CymR is a helix-turn-helix transcriptional regulator from Bacillota. The site considered here spans helices, short strands and a glycine-rich loop, and mixes hydrophobic side chains with positively charged ones.

Target sequence, possibly a single domain: MRLNQATDYAFRAVLYLAKLEPGTIAEAQMIASREDIPMRFLLKIMRSLVQAGIVQSYRGVSGGFALARPAREITLLDVVEAVEGPVSVNRCLLDPEYCNKHGAPCCPVHRALGAVQDALRRELKRYNFAELAGKS

Starting minibinder, 63 residues: DDEDARKFEEDRGELVEEYKIFLDLYQSDEKAVSDLRFVIREEYPGFSEEQVNRSISILRRLA

Predicted structure:
């Protein structure tokens, strides 16, 4: 499995916000500059994070972003799924038609990959952004 | 700069959609334009101030 570049930028953005005092609103241009995130990608990523309830956007000329909920309640898994969708280790776990082309339940390899995917999701869920920011 | 101008023309459709995202996030033309200007300067570093302003005007009109 390979996390895409947008997810790496999303981790940087969420971690940056998690290191601020709770409720601090940060402007996108500051986040982009401090975390070396291309602004164009940052704002698209922020929309995904807002839609997932991880980040709150603030309106107006003084607008910006803050965490929408406590950093301890936000996991690596939450961010990955907000940006990339459900975690999967291969195509047959995402596409039932691909798996079901043989007209039978998935093969033993498919079941093993399902277990690997579950373990990966479990590990990603273990890490929250309060702990990652050093605030645990 | 011809390279940046060509790139802008190829990106124009995507930039319009991205500008709509900025507007939705901020509900403020002023804030959205500020961030769009930052994007244009970052993506097309060879643009003059006139080219930056014209690009923003085009994108705002198409949105």
């Amino acid at each position: 499995m390979r996390l895409n570049q947008a997810t790496d930028y999303a981790f940087r953005a969420v971690l940056y916000l998690a290191k601020l005092e709770p409720g601090t609103i940060a402007e996108a241009q500051m986040i982009a500059s401090r975390e070396d995130i291309p602004m164009r990608f940052l704002l698209k990523i922020m929309r995904s994070l807002v839609q997932a309830g991880i980040v709150q956007s603030y309106r107006g000329v003084s607008g910006g972003f803050a965490l929408a909920r406590p950093a301890r309640e936000i996991t690596l898994l939450d961010v990955v799924e907000a940006v990339e969708g459900p975690v999967s280790v291969n195509r047959c776990l995402l596409d039932p038609e691909y798996c079901n082309k043989h007209g039978a339940p998935c093969c033993p390899v498919h079941r093993a990959l399902g277990a690997v995917q579950d373990a990966l999701r479990r590990e990603l869920k273990r890490y929250n952004f309060a702990e990652l920011a050093g605030k645990s | 700069d011809d390279e940046d101008a060509r790139k802008f023309e190829e990106d124009r459709g995507e930039l319009v959609e991205e500008y709509k995202i900025f507007l939705d996030l901020y509900q403020s033309d002023e804030k959205a334009v500020s961030d769009l200007r930052f994007v244009i300067r970052e993506e097309y570093p060879g643009f003059s101030e006139e080219q930056v302003n014209r690009s923003i005007s085009i994108l705002r009109r198409l949105a």

Every structure here, and every verdict on binding, is computed rather than measured. Each round modifies the baseline, the best design so far, and all substitutions are in the binder.

## Round 1: Ser34 and Asp35

Problem: Is the binder predicted to bind better with Ser34Ala and Asp35Glu?

Solution: No, worse. Ala34 loses serine's hydrogen bonds to target Gln29. Glu35 keeps its own bond there but stops touching target Met39 and Leu43. Either loss could matter.

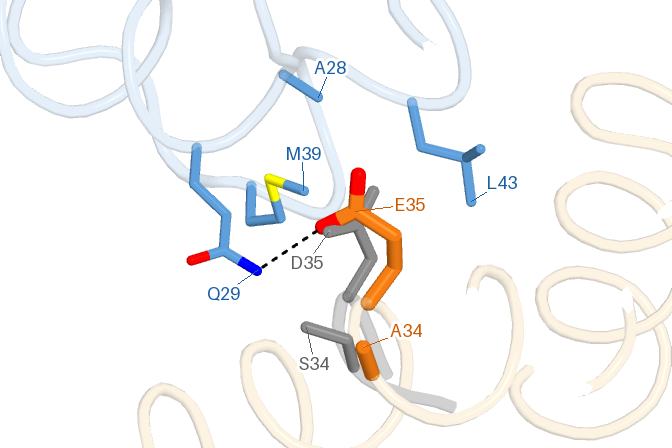
Ser34Ala and Asp35Glu (old side chains gray, new orange) near target Gln29, Met39 and Leu43 (blue). These views use one predicted model apiece and draw its polar contacts as dashes; a bond that most other predictions lack is treated as absent in the text.

## Round 2: Phe38 and Glu42

Problem: What would you expect Phe38Trp and Glu42Arg to do to binding?

Solution: Probably weaken it, the prediction says. Trp38 still covers target Gln29 and Met39, but Arg42 drops glutamate's hydrogen bond to the Met39 backbone. Binder Ser34 also loses its bonds to Gln29.

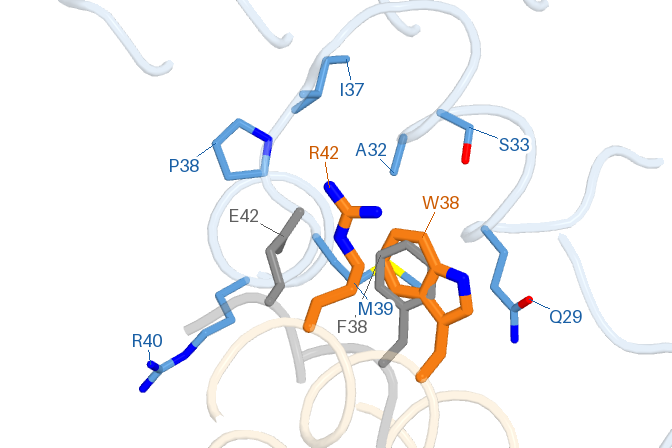
Phe38Trp and Glu42Arg near target Gln29 and Met39.

## Round 3: Glu14 and Leu15

Problem: With Glu14Ala and Leu15Ala, does the modelled binder become less sticky?

Solution: Yes, less sticky. Position 15 only grazes target Arg40 either way, so the likelier cause is losing the salt bridge from binder Glu14 to that arginine.

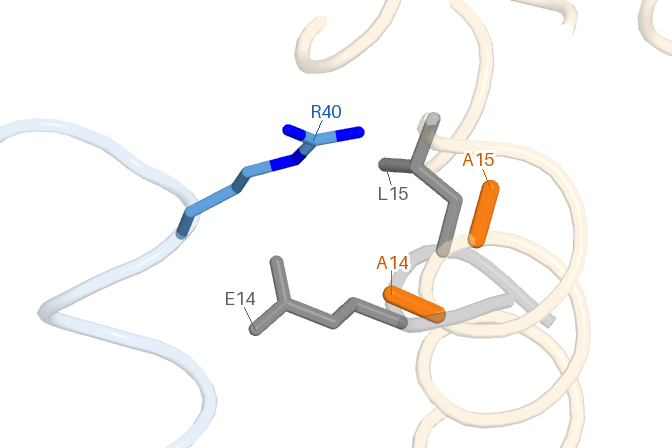
Glu14Ala and Leu15Ala beside target Arg40.

## Round 4: Phe22 and Glu30

Problem: Do Phe22Glu and Glu30Tyr improve predicted binding?

Solution: No, it is far worse, with no reliable placement of the binder. Phe22 had rested against target Leu43, and Glu30 against target Val61. Putting a charge beside leucine is plausibly costly.

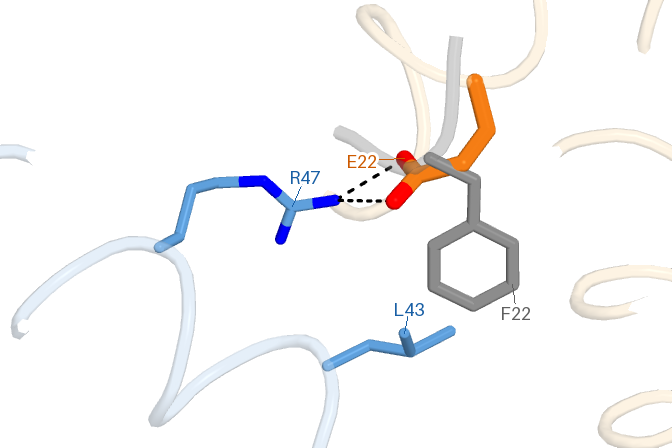
Phe22Glu near target Leu43 and Arg47.

## Round 5: Leu15, Phe22 and Glu43

Problem: How should Leu15Tyr, Phe22Asn and Glu43Tyr affect binding, if at all?

Solution: They are predicted to weaken it greatly. Tyr15 gains a hydrogen bond to target Arg40, but uncharged Tyr43 forfeits the salt bridge there. Small, polar Asn22 hardly reaches target Leu43.

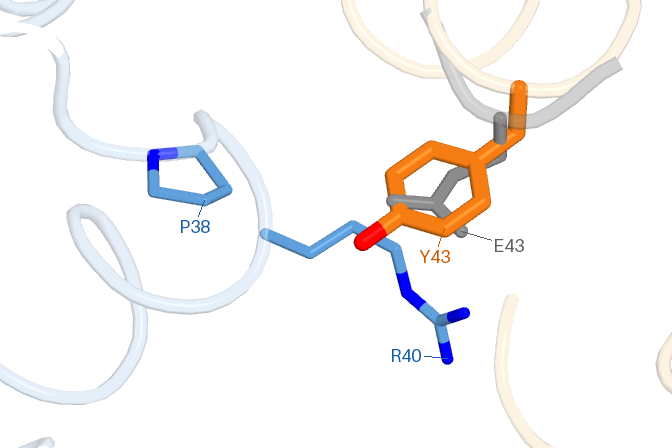
Glu43Tyr near target Pro38 and Arg40.

## Round 6: Lys31 and Glu42

Problem: Do Lys31Trp and Glu42Leu make the binder less sticky?

Solution: Yes, far less in the prediction, which yields no trustworthy pose. Tryptophan cannot reproduce lysine's salt bridge to target Glu27, nor can leucine's side chain hydrogen-bond to the target Met39 backbone.

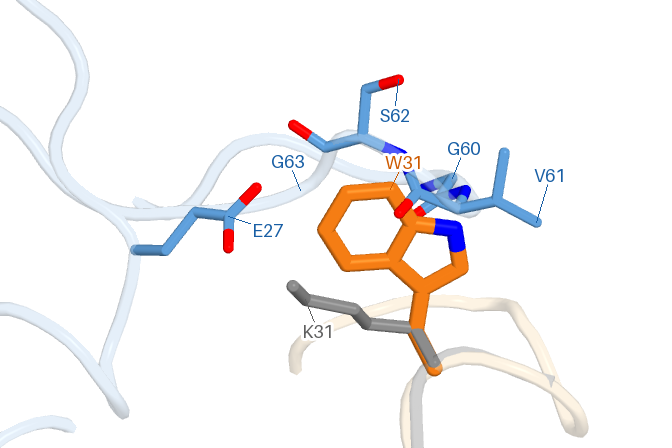
Lys31Trp, laid onto the baseline pose, near target Glu27, Val61 and Gly63.

## Round 7: Glu18 and Glu42

Problem: Is computed binding better with Glu18Trp and Glu42Leu?

Solution: No, far worse, and the pose is uncertain. Glu18 had formed salt bridges with target Arg40 and Lys44. Tryptophan may crowd them, though losing Glu42's hydrogen bond could also explain the result.

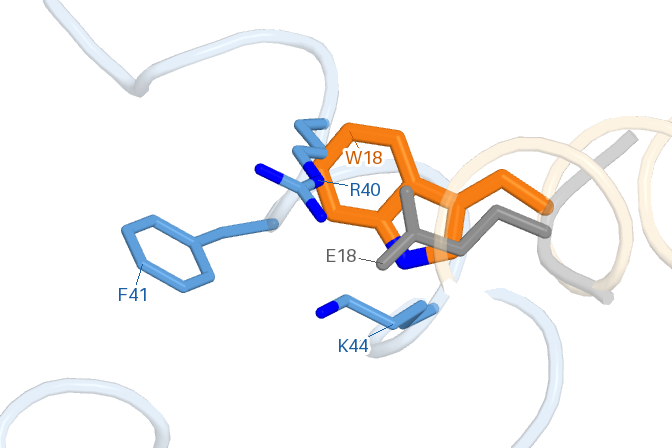
Glu18Trp, laid onto the baseline pose, near target Arg40 and Lys44.

## Round 8: Glu18 and Asp24

Problem: What would you expect from Glu18Ala and Asp24Glu?

Solution: Stronger predicted binding, and both substitutions enter the baseline. Ala18 gives up its salt bridges but still touches target Arg40. Glu24, one carbon longer than aspartate, reaches target Arg47 for a new salt bridge. Along the same first helix, binder Ile21, Phe22 and Leu25 gain packing, suggesting a snugger fit, though neither substitution can be credited alone.

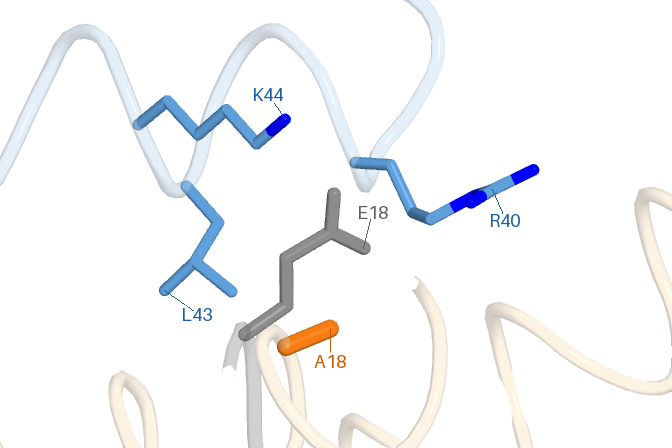
Glu18Ala near target Arg40, Leu43 and Lys44.

## Round 9: Val16, Ile21 and Glu42

Problem: With Val16Leu, Ile21Phe and Glu42Gln, does predicted stickiness fall?

Solution: Yes, sharply. Leu16 stays off the interface, and Gln42 keeps the bond to target Met39. Phe21 trades target Arg47 for Phe65, while binder Leu25 loses its hold on target Ser57. The larger ring may shift the helix.

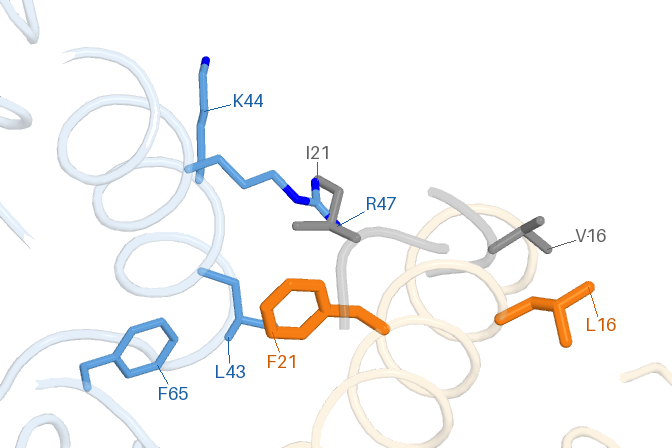
Ile21Phe and Val16Leu with target Leu43, Arg47 and Phe65.

## Round 10: Ile21, Glu24 and Ser28

Problem: Does the binder bind better with Ile21Leu, Glu24Thr and Ser28His?

Solution: No, worse, as modelled. Leu21 keeps isoleucine's partners and His28 adds contact with target Val61. However, short, neutral Thr24 loses the salt bridge to target Arg47, and binder Leu25 again releases target Ser57.

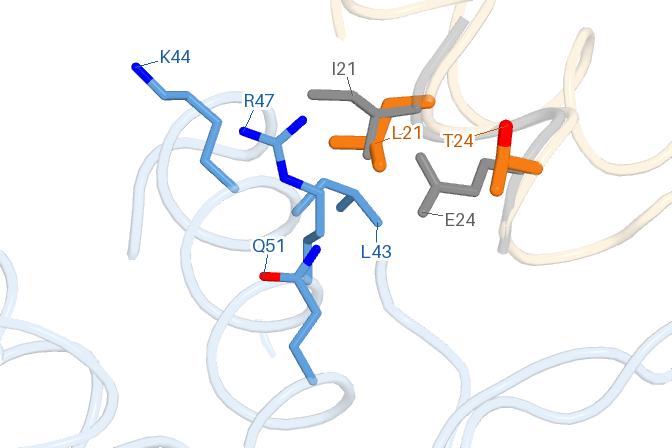
Ile21Leu and Glu24Thr near target Leu43 and Arg47.

## Round 11: Phe22, Lys31 and Glu42

Problem: What should Phe22His, Lys31Asn and Glu42Asp do to binding strength?

Solution: The prediction is a large drop. His22 loses contact with target Met39, and Asp42 appears too short to bond with that residue's backbone. Asn31 exchanges the salt bridge with target Glu27 for a hydrogen bond to target Gly60.

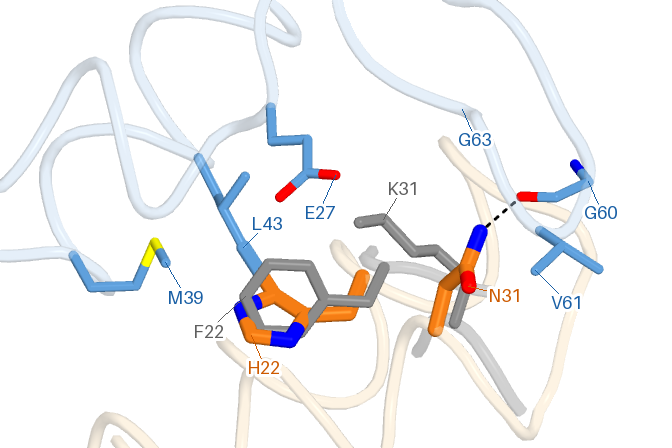
Lys31Asn and Phe22His near target Glu27, Met39, Leu43 and Gly60.

## Round 12: Tyr26 and Glu50

Problem: Is the binder less sticky with Tyr26Phe and Glu50Ala?

Solution: No, it is predicted to be about equally sticky, so the baseline stays. Phe26 keeps the backbone bond to target Gly60 and adds contact with target Gly64, suggesting the hydroxyl is dispensable. Position 50, in the third helix, makes no steady target contact.

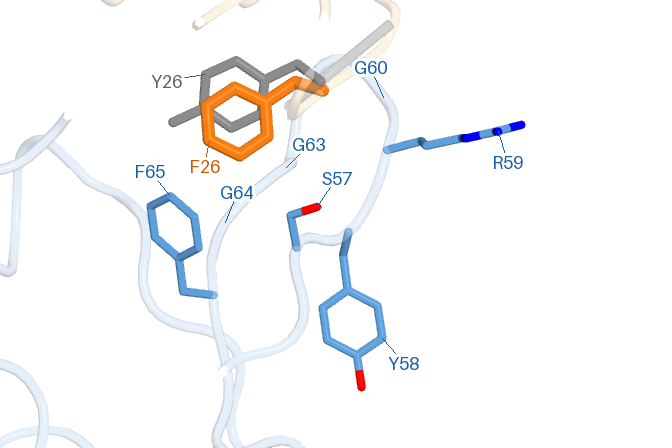
Tyr26Phe near target Gly60, Gly63, Gly64 and Phe65.

## Round 13: Phe22, Tyr26 and Ser28

Problem: Is predicted binding better with Phe22Leu, Tyr26Phe and Ser28Asp?

Solution: Yes, better, and all three join the baseline. Leu22 leaves target Met39 but preserves hydrophobic contact with target Leu43. Asp28, in the binder's loop, adds contact with target Val61, and binder Lys31 gains a hydrogen bond to the target Gly63 backbone. Phe26 behaves as in the previous round, hinting that the gain involves its companions.

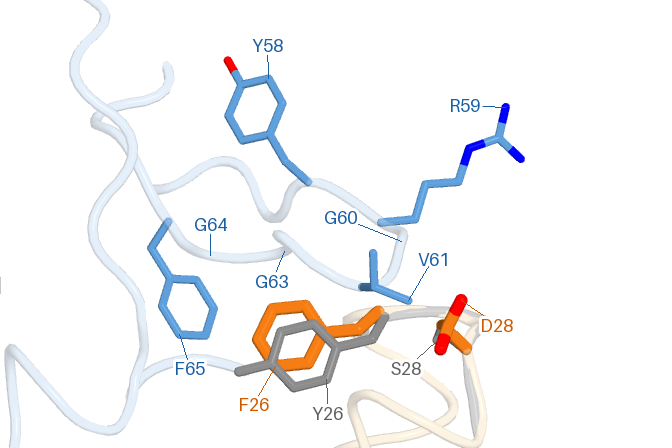
Tyr26Phe and Ser28Asp near target Gly60, Val61 and Phe65.

## Round 14: Glu24, Asp35 and Phe38

Problem: How would you expect Glu24Gly, Asp35Phe and Phe38Val to affect binding?

Solution: Computed binding weakens greatly, leaving no dependable pose. The side chains that bonded to target Arg47 and Gln29 from positions 24 and 35 are gone, and Val38 offers target Met39 less surface. Glycine may also destabilize the helix.

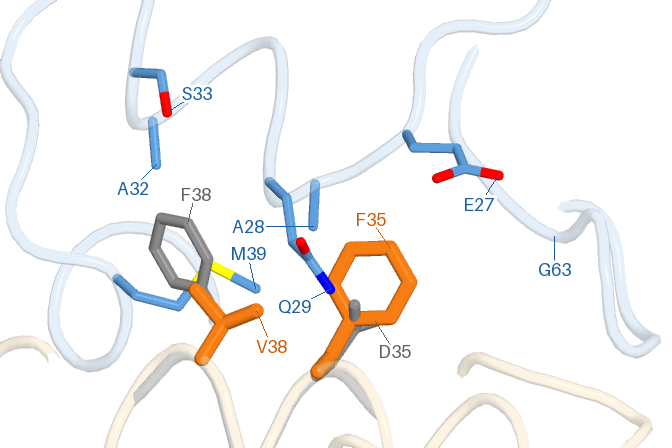
Asp35Phe and Phe38Val, laid onto the baseline pose, near target Gln29 and Met39.

## Round 15: Ile21, Phe26 and Phe38

Problem: Do Ile21Phe, Phe26Tyr and Phe38Trp make the modelled binder less sticky?

Solution: Yes, far less. Trp38 keeps the same partners and Phe21 gains target Met46 and Phe65. Meanwhile, binder Leu25 leaves target Ser57, and Tyr26 loses its packing as its backbone bond moves from target Gly60 to Val61. Bulk at position 21 may again displace the helix.

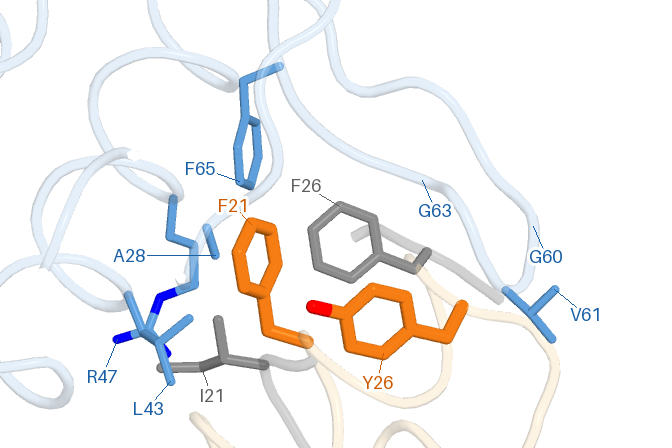
Phe26Tyr and Ile21Phe near target Leu43, Gly60, Val61 and Phe65.

## Round 16: Ile21 and Glu24

Problem: Does the binder bind better with Ile21Tyr and Glu24Gln?

Solution: No, predicted binding is worse. Tyr21 still touches target Leu43 and Arg47, but that arginine loses its salt bridges to binder positions 17 and 24, a plausible cause.

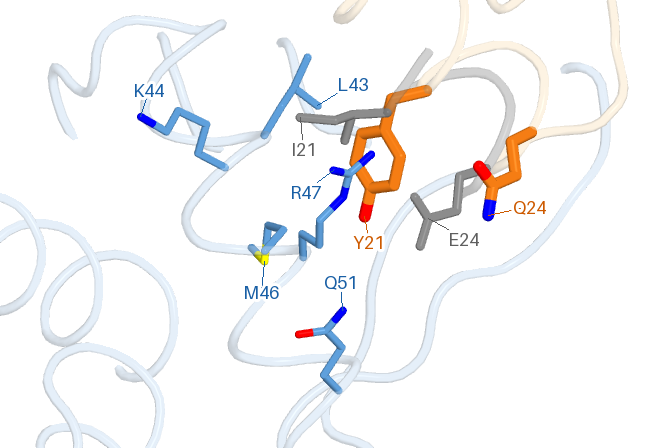
Ile21Tyr and Glu24Gln near target Leu43 and Arg47.

## What CymR wants from a binder

The best design comes from round 13 and is predicted to bind far better than the start. It carries Glu18Ala, Phe22Leu, Asp24Glu, Tyr26Phe and Ser28Asp.

Final sequence: DDEDARKFEEDRGELVEAYKILLELFQDDEKAVSDLRFVIREEYPGFSEEQVNRSISILRRLA

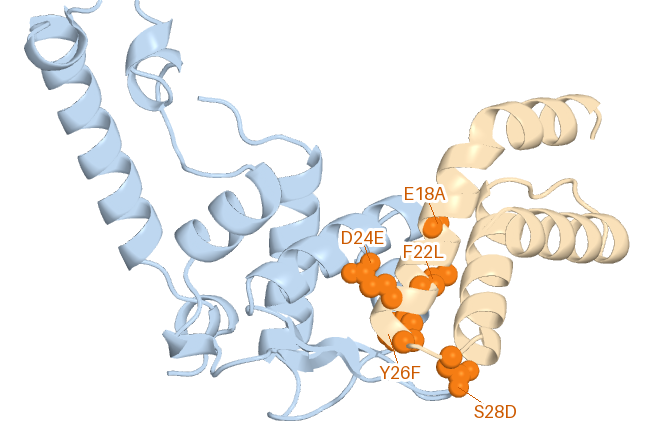
The final complex, with the target pale blue, the binder pale orange and the changed side chains as orange spheres.

Because substitutions come in groups, individual preferences are inferences. On the binder's first helix, the predictions favor small Ala18, hydrophobic Ile21 and Leu22 against target Leu43, and acidic Glu24 facing target Arg47. Binder Leu25 and Phe26 cover target Phe65 while their backbones bond to target Ser57 and Gly60.

On the second helix, they favor keeping Lys31 for target Glu27, Ser34 and Asp35 for target Gln29, Phe38 and Glu42 for target Met39, and Glu43 for target Arg40. They disfavor aromatic rings at binder position 21, polar side chains at 22, losing the charge at 24, and replacing Glu42.